# Antibody Fv variants against F0F1 ATP synthase subunit alpha

The target was F0F1 ATP synthase subunit alpha from Gammaproteobacteria.

Target sequence: MTELLKQKQYAPMSVAQQGLVLFAAERGYLEDVELAKIGSFEAALLAYVDRDHAPLMQEINQTGGYNDEIEGKLKAILDSFKATQSW

Starting Fv, with heavy (HC) and light (LC) chains each numbered sequentially: VH: QVQLVQSGAEVKKPGASVKVSCKASGYDVNKYFLNWMRQAPGQGLEWMGWIWPRFGAAKYADKFQGRVTFTLDTSISTAYMELSRLRSDDTAVYYCARSDMRRSSFEYWGQGTLVTVSS VL: DVVMTQSPLSLPVTLGQPASISCRSSQSVQTSLGNNYLHWYLQKPGQSPQLLIYKASNRASGVPDRFSGSGSGTDFTLKISRVEAEDVGVYYCMQGLHTPSTFGQGTKLEIK

Modelled complex:
Amino acid sequence: MTELLKQKQYAPMSVAQQGLVLFAAERGYLEDVELAKIGSFEAALLAYVDRDHAPLMQEINQTGGYNDEIEGKLKAILDSFKATQSW
Amino acid sequence: QVQLVQSGAEVKKPGASVKVSCKASGYDVNKYFLNWMRQAPGQGLEWMGWIWPRFGAAKYADKFQGRVTFTLDTSISTAYMELSRLRSDDTAVYYCARSDMRRSSFEYWGQGTLVTVSS
Amino acid sequence: DVVMTQSPLSLPVTLGQPASISCRSSQSVQTSLGNNYLHWYLQKPGQSPQLLIYKASNRASGVPDRFSGSGSGTDFTLKISRVEAEDVGVYYCMQGLHTPSTFGQGTKLEIK
Repeated sequence: MTELLKQKQYAPMSVAQQGLVLFAAERGYLEDVELAKIGSFEAALLAYVDRDHAPLMQEINQTGGYNDEIEGKLKAILDSFKATQSW
Repeated sequence: QVQLVQSGAEVKKPGASVKVSCKASGYDVNKYFLNWMRQAPGQGLEWMGWIWPRFGAAKYADKFQGRVTFTLDTSISTAYMELSRLRSDDTAVYYCARSDMRRSSFEYWGQGTLVTVSS
Repeated sequence: DVVMTQSPLSLPVTLGQPASISCRSSQSVQTSLGNNYLHWYLQKPGQSPQLLIYKASNRASGVPDRFSGSGSGTDFTLKISRVEAEDVGVYYCMQGLHTPSTFGQGTKLEIK
């Protein structure tokens, strides 16, 4: 258990997770997030998508990129996250 | 205190490449973007792009796409800008500058690196 | 690309007098949240640029209160209430909302 927990805690972010965080930064979703809260915003966002949007995150990881359809889905996720979650 | 210290001046011939370094200290490089600008002699400032050290992700202004590469060595907190296929109109002072993820302003700048391209 | 147009491009000023620099953008630099991503820099002779004003009206740390910024959307102004000798240099506006970020041509402030 200790080895498994350490491995999960140290695992690098997936391509999809990095892309989502980068999308949030580039598209202005951090504009109203206090600098001190950016870390908790990210953690809450990643937990939210792992809980509610795992199939999309797996799709992005498999394709390694995105298109207009995927961008639209990421926008919807971030809009919903900011409307319904706290950080 | 935040510091950005750049490598020294370089003289290159047309067609060569140049690699300018920017060593960051006094802050966690993974929490900020590092931007690159240039200024031709007697001219204004031109934004070239940014790198986000945390992910190694970079964005380039279209004008430089295909000729410029931003990289990072996290072990020494040093970013690099490499510009290839140099032309005489690439002669400029090159700057690195930090911005945060919420603001696009550049509060901390490196001292600048003069790159001269001449035959 | 968003074109940033400054006026005047040359600004001779008598010590102790006010100075004003205009910056206009070809597209709005204001977000739906009301933030204006318009920044002002001073490049003193032989130095790197230094941030004076961020997001139109906020003074950067250590910037004297004789500097002020105003404006929104596409029209912005930097004012110096009383010009001092250390204010000599080239002033640039920059927009940071649209990619690529773009600078104005610069306004050279000189003491006459």

All structures and binding outcomes here were computed, not measured.

## The HC loops and the target's hydrophobic surface

In trial 1, the predicted outcome for HC W52M/F55N, compared with the starting template, was a loss. HC W52 had rested against target V21, L22 and A25, and HC F55 against target M13, Q18 and V21. The variant could not be placed reliably. Removing both rings from CDR-H2 plausibly left this largely nonpolar patch poorly covered.

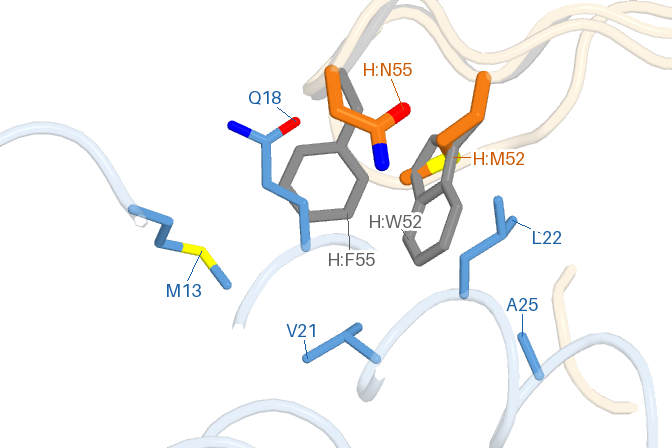
HC W52M/F55N on the template's pose, with old side chains gray, new ones orange, and target M13, Q18, V21, L22 and A25 blue. These views use one predicted model apiece and draw its polar contacts as dashes; some don't hold up in repeat predictions, and the text doesn't count them.

Trial 2 made HC F55L alone, which lowered predicted binding. No dependable pose emerged. Leucine kept the position hydrophobic, so the size or flat face of phenylalanine probably mattered against target M13, Q18 and V21.

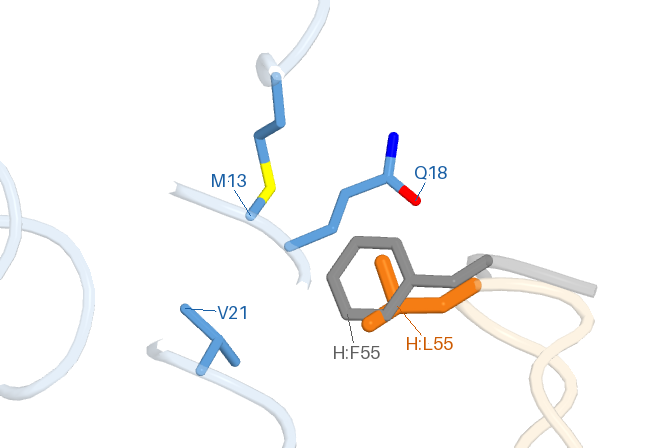
HC F55L beside target M13, Q18 and V21.

In trial 3, HC W52E/R102M was predicted to weaken binding. HC R102 had lain along target L30, L35 and I38 and hydrogen-bonded to the target backbone at V33. Methionine's side chain could not donate that bond, and glutamate brought charge to a nonpolar site. With the pose uncertain, either could have been responsible.

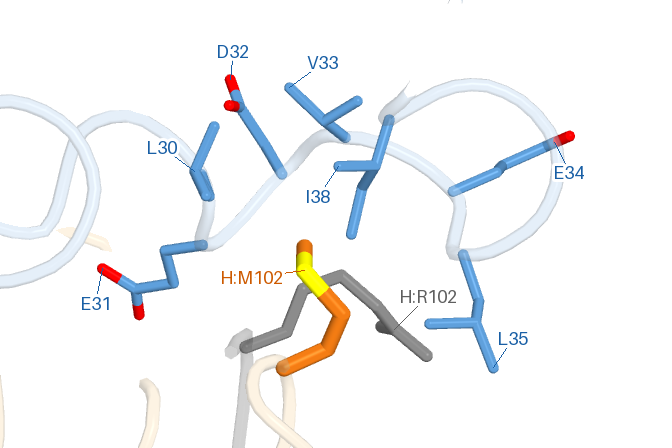
HC R102M on the template's pose, with target L30, V33, L35 and I38.

Trial 4 modelled HC W52F, which appeared to enhance binding greatly and became the template. The smaller ring kept target L22 but gave up V21 and A25. Meanwhile HC F33 gained target L22 and A25, and HC F55 also reached L22, although HC W50 lost target E26 and LC L33 lost target D32. Trimming the indole may have let neighbouring rings settle together around the helix.

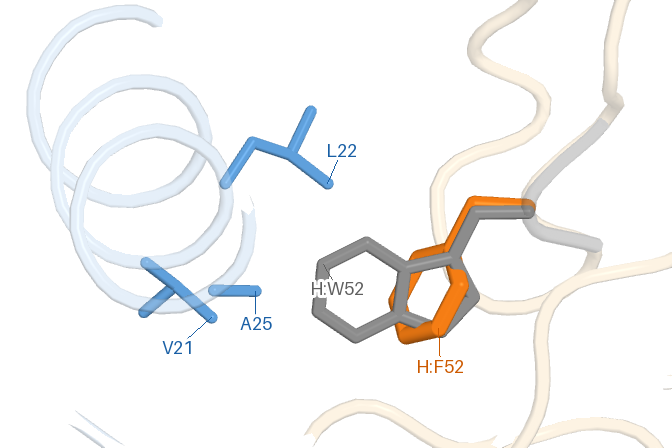
HC W52F beside target V21, L22 and A25.

## CDR-L1 and target E31

In trial 5, the computed outcome of LC Q30V for target engagement was essentially no change. Neither side chain touched the target consistently, which probably explained the indifference. The template kept glutamine.

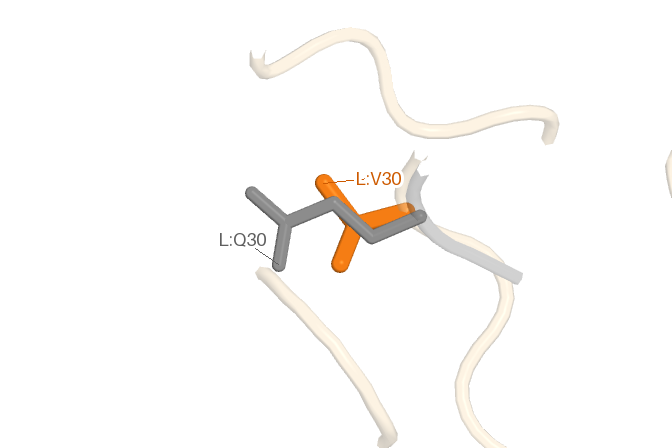
LC Q30V, with no target residue near enough to draw.

For LC N35R in trial 6, the predicted result against the template was a loss. Asparagine had hydrogen-bonded to target E31, and arginine stayed against that residue, forming a salt bridge instead. Complementary charge was evidently insufficient. With LC T31, L33 and Y37 also gathered there, a short, neutral donor may have fitted better.

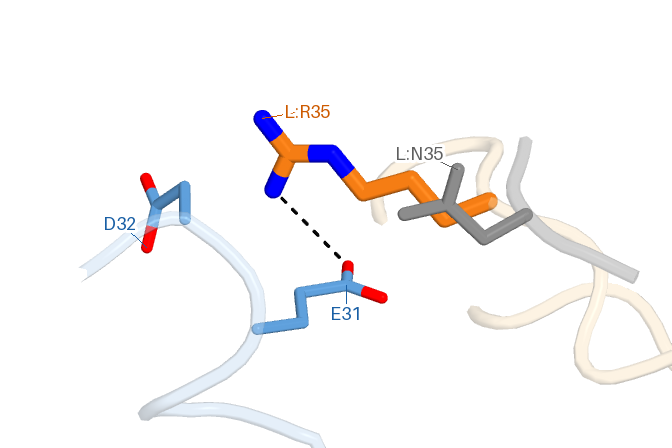
LC N35R beside target E31 and D32.

## CDR-H3 and the surrounding loops

In trial 7, HC F55L/R102L sharply lowered predicted binding. In this template HC F55 covered target M13, Q18, V21 and L22, while HC R102 lay against target L30, L35 and I38. The variant had no trustworthy placement. HC F55L had already been unfavorable in the earlier background, so the share due to HC R102L remained unclear.

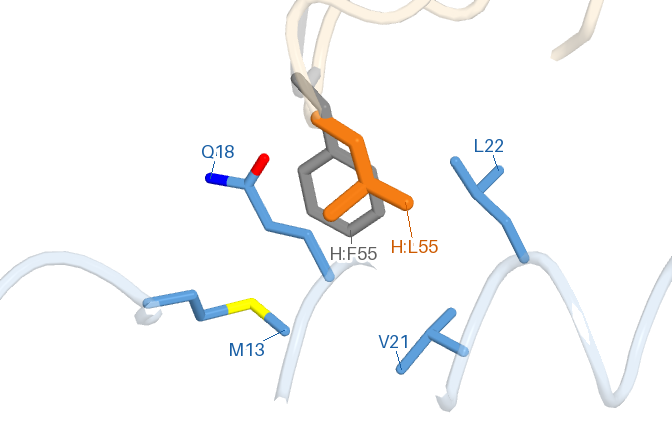
HC F55L on the template's pose, with target M13, Q18, V21 and L22.

Trial 8, HC R102L/LC T31S, was predicted to weaken binding greatly. LC T31 had both touched and hydrogen-bonded to target E31, and serine retained the hydroxyl without the methyl. Leucine, though nonpolar, lacked arginine's reach across target L30, L35 and I38. Either might have loosened the fit, but the new contacts could not be established.

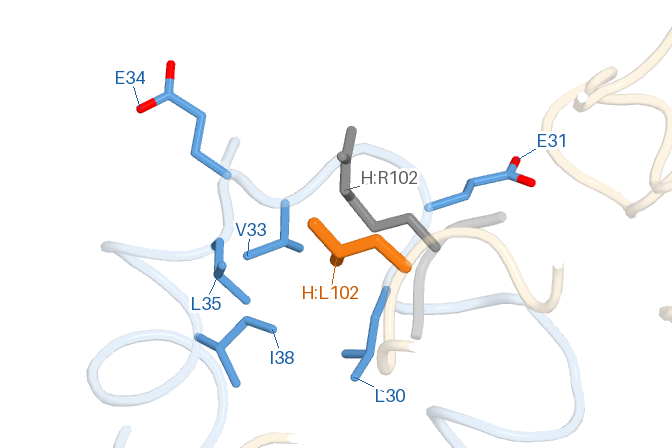
HC R102L beside target L30, V33, L35 and I38.

Trial 9 modelled HC R102S/LC L33N, which appeared to impair binding severely. Serine removed the long aliphatic stretch that had met target L30, L35 and I38, while asparagine replaced a leucine resting on target E31. The pose was unresolved. Every replacement of HC R102 had accompanied a loss, suggesting that it mattered, though none was tested alone.

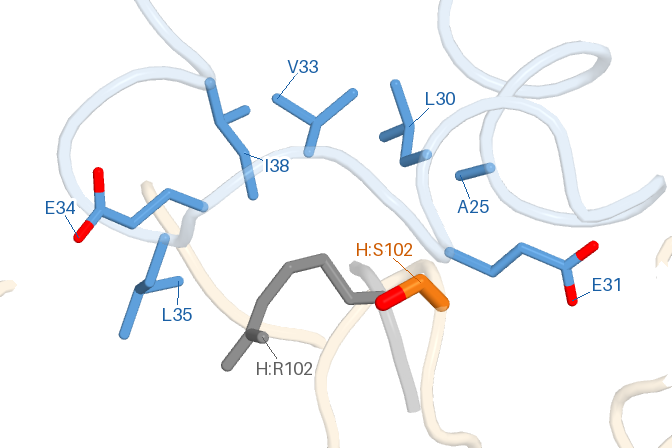
HC R102S on the template's pose, with target L30, V33, L35 and I38.

In trial 10, the computed effect of HC F33I/K59W on engagement was a large loss. HC F33 had contacted target L22 and A25, and HC K59 had formed a salt bridge with target E26. The variant could not be positioned with confidence, perhaps for want of the ring, the charge or both.

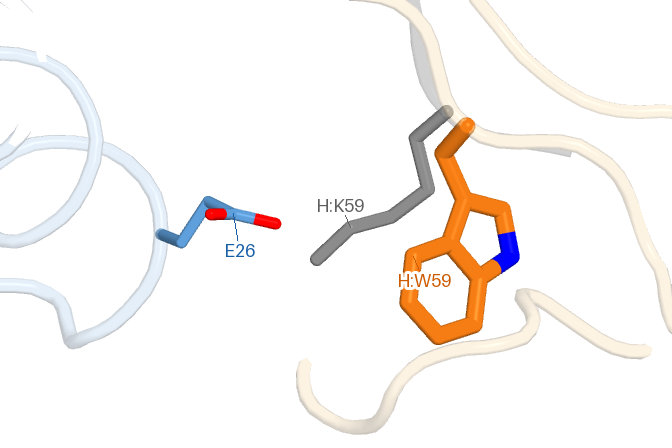
HC K59W on the template's pose, with target E26.

For HC M101Y/S105T in trial 11, the predicted outcome relative to the template was a heavy loss. HC M101 had nestled among target A25, L30 and I38, whereas HC S105 had no persistent contact. A rigid tyrosine might not have fitted where flexible methionine did, but the paired mutations and uncertain pose left that unproven.

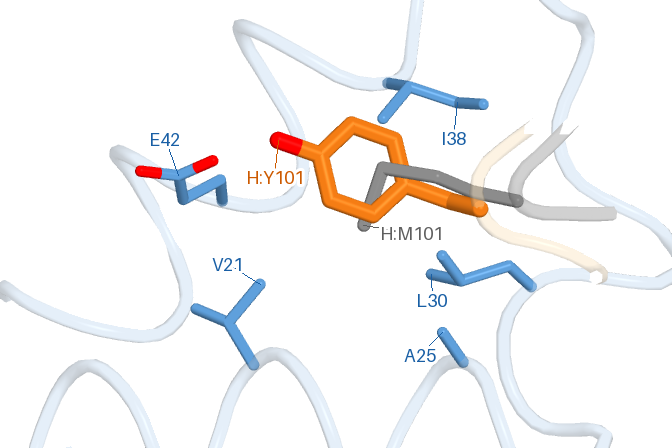
HC M101Y on the template's pose, with target V21, A25, L30, I38 and E42.

## CDR-H2 and target E42

In trial 12, HC P53F/R54K raised predicted binding and was carried forward. Lysine preserved the salt bridge to target E42, and neither residue at HC 53 steadily touched the target. HC W50 regained target E26, and LC L33 regained target D32. Replacing proline may have adjusted the loop, although neither mutation could be credited separately.

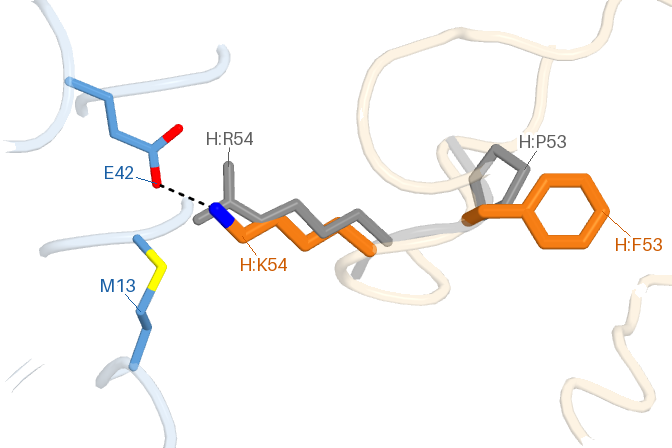
HC P53F/R54K beside target M13 and E42.

In trial 13, HC K54R/LC G96S was predicted to strengthen binding, and it became the template. The restored arginine still paired with target E42, LC 96 made no stable target contact before or after, and HC F33 lost target A25. These contacts did not explain the gain, though they showed that either basic residue could supply the salt bridge.

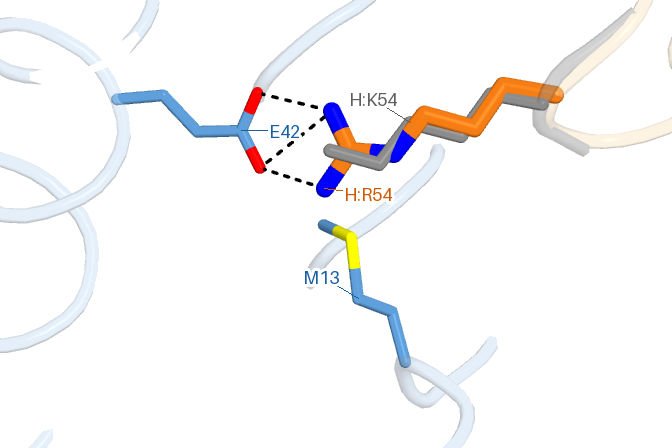
HC K54R beside target M13 and E42.

## HC contacts at target L35 and E26

Trial 14 modelled HC D100F, which appeared to impair binding greatly. Aspartate had sat against target L35, and the variant gave no reliable pose. A hydrophobic neighbour did not guarantee room for a ring, and the aspartate may also have helped shape CDR-H3.

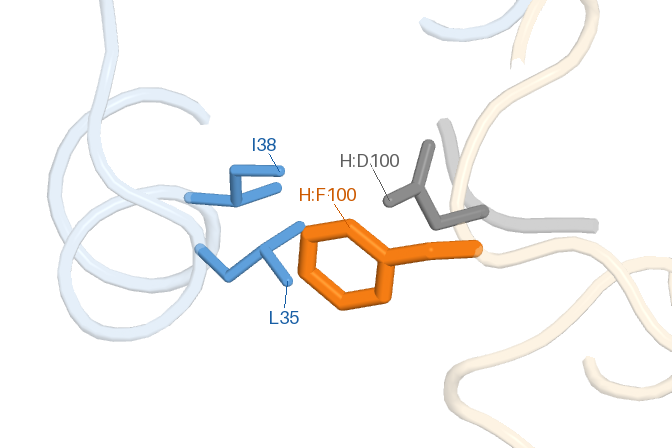
HC D100F on the template's pose, with target L35 and I38.

In trial 15, the predicted consequence of HC K59Y for engagement was a large loss. Tyrosine could not reproduce lysine's salt bridge to target E26, and the variant's placement was uncertain. Unlike trial 10, this isolated the position, suggesting a need for positive charge or an intolerance of aromatic bulk.

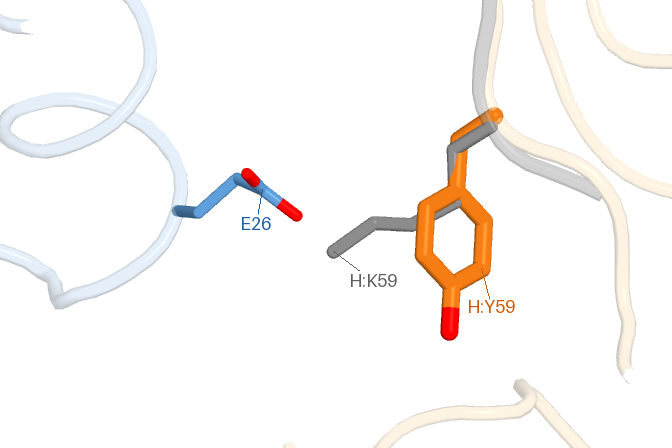
HC K59Y on the template's pose, with target E26.

For HC W50H in trial 16, the computed comparison with the template was a wash. Histidine gave up tryptophan's contact with target E26, implying that this contact contributed little. The template kept tryptophan.

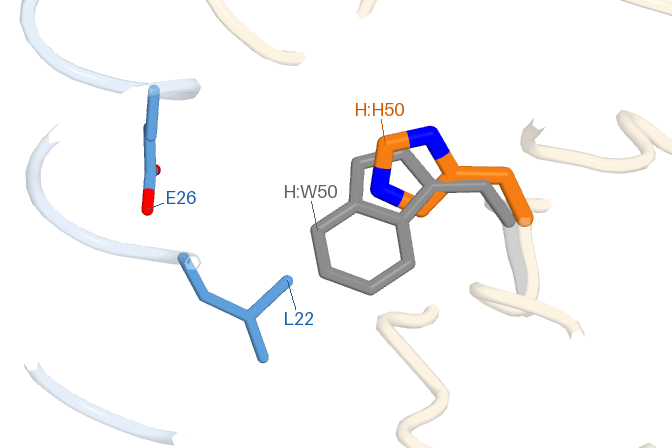
HC W50H beside target L22 and E26.

In trial 17, HC K59R kept predicted binding about steady and was not adopted. Arginine maintained the salt bridge and also lay against target E26, without evident benefit. Set beside the aromatic replacements, this pointed to charge as the useful property.

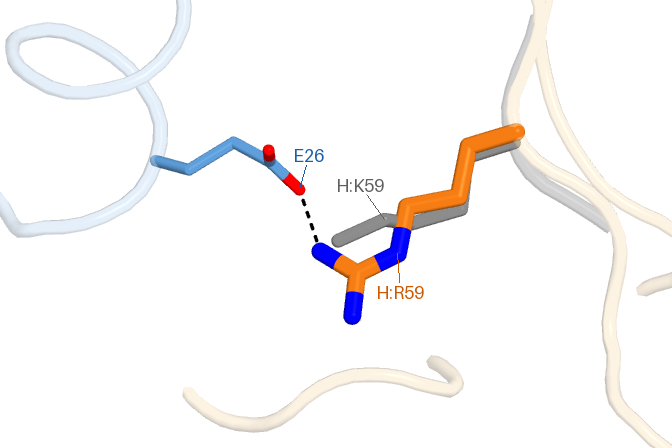
HC K59R beside target E26.

## The whole interface

The best design came from trial 13. It differed from the start by HC W52F/P53F and LC G96S, had a confidently modelled interface, and was predicted to bind far better.

Final sequences: VH: QVQLVQSGAEVKKPGASVKVSCKASGYDVNKYFLNWMRQAPGQGLEWMGWIFFRFGAAKYADKFQGRVTFTLDTSISTAYMELSRLRSDDTAVYYCARSDMRRSSFEYWGQGTLVTVSS VL: DVVMTQSPLSLPVTLGQPASISCRSSQSVQTSLGNNYLHWYLQKPGQSPQLLIYKASNRASGVPDRFSGSGSGTDFTLKISRVEAEDVGVYYCMQSLHTPSTFGQGTKLEIK

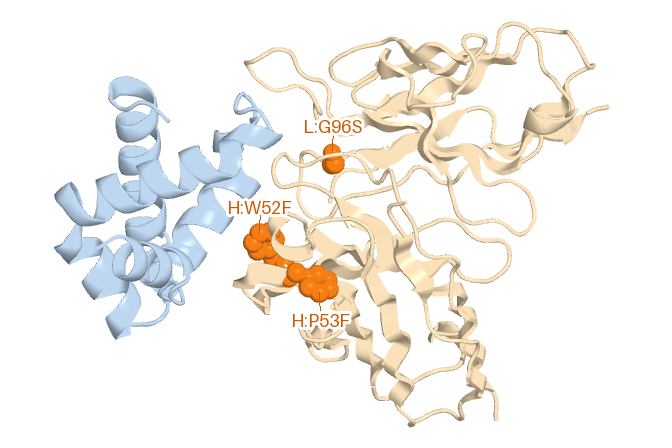
The final complex, with the target pale blue, the binder pale orange and side chains differing from the start as orange spheres.

The predictions favored an aromatic cluster around target L22, built from HC F33, F52 and F55, with phenylalanine preferred over tryptophan at HC 52 and over leucine at HC 55. They favored keeping lysine or arginine at HC 54 and HC 59, opposite target E42 and E26 respectively. Over target L30, L35 and I38, the better designs retained the long, flexible HC M101 and R102 alongside HC D100, with the arginine also bonding to the target V33 backbone in the final model. Target E31 was served by neutral hydrogen-bond donors at LC T31, N35 and Y37, with LC L33 alongside.

The clearest things to avoid, by these predictions, were aromatics at HC 59 or HC 100, arginine at LC 35, and loss of the HC F55 ring. Replacing HC M101 or R102 also looked unfavorable, though only in paired mutations. HC F53 and LC S96 accompanied gains without steady target contacts, so any contribution from them was probably indirect.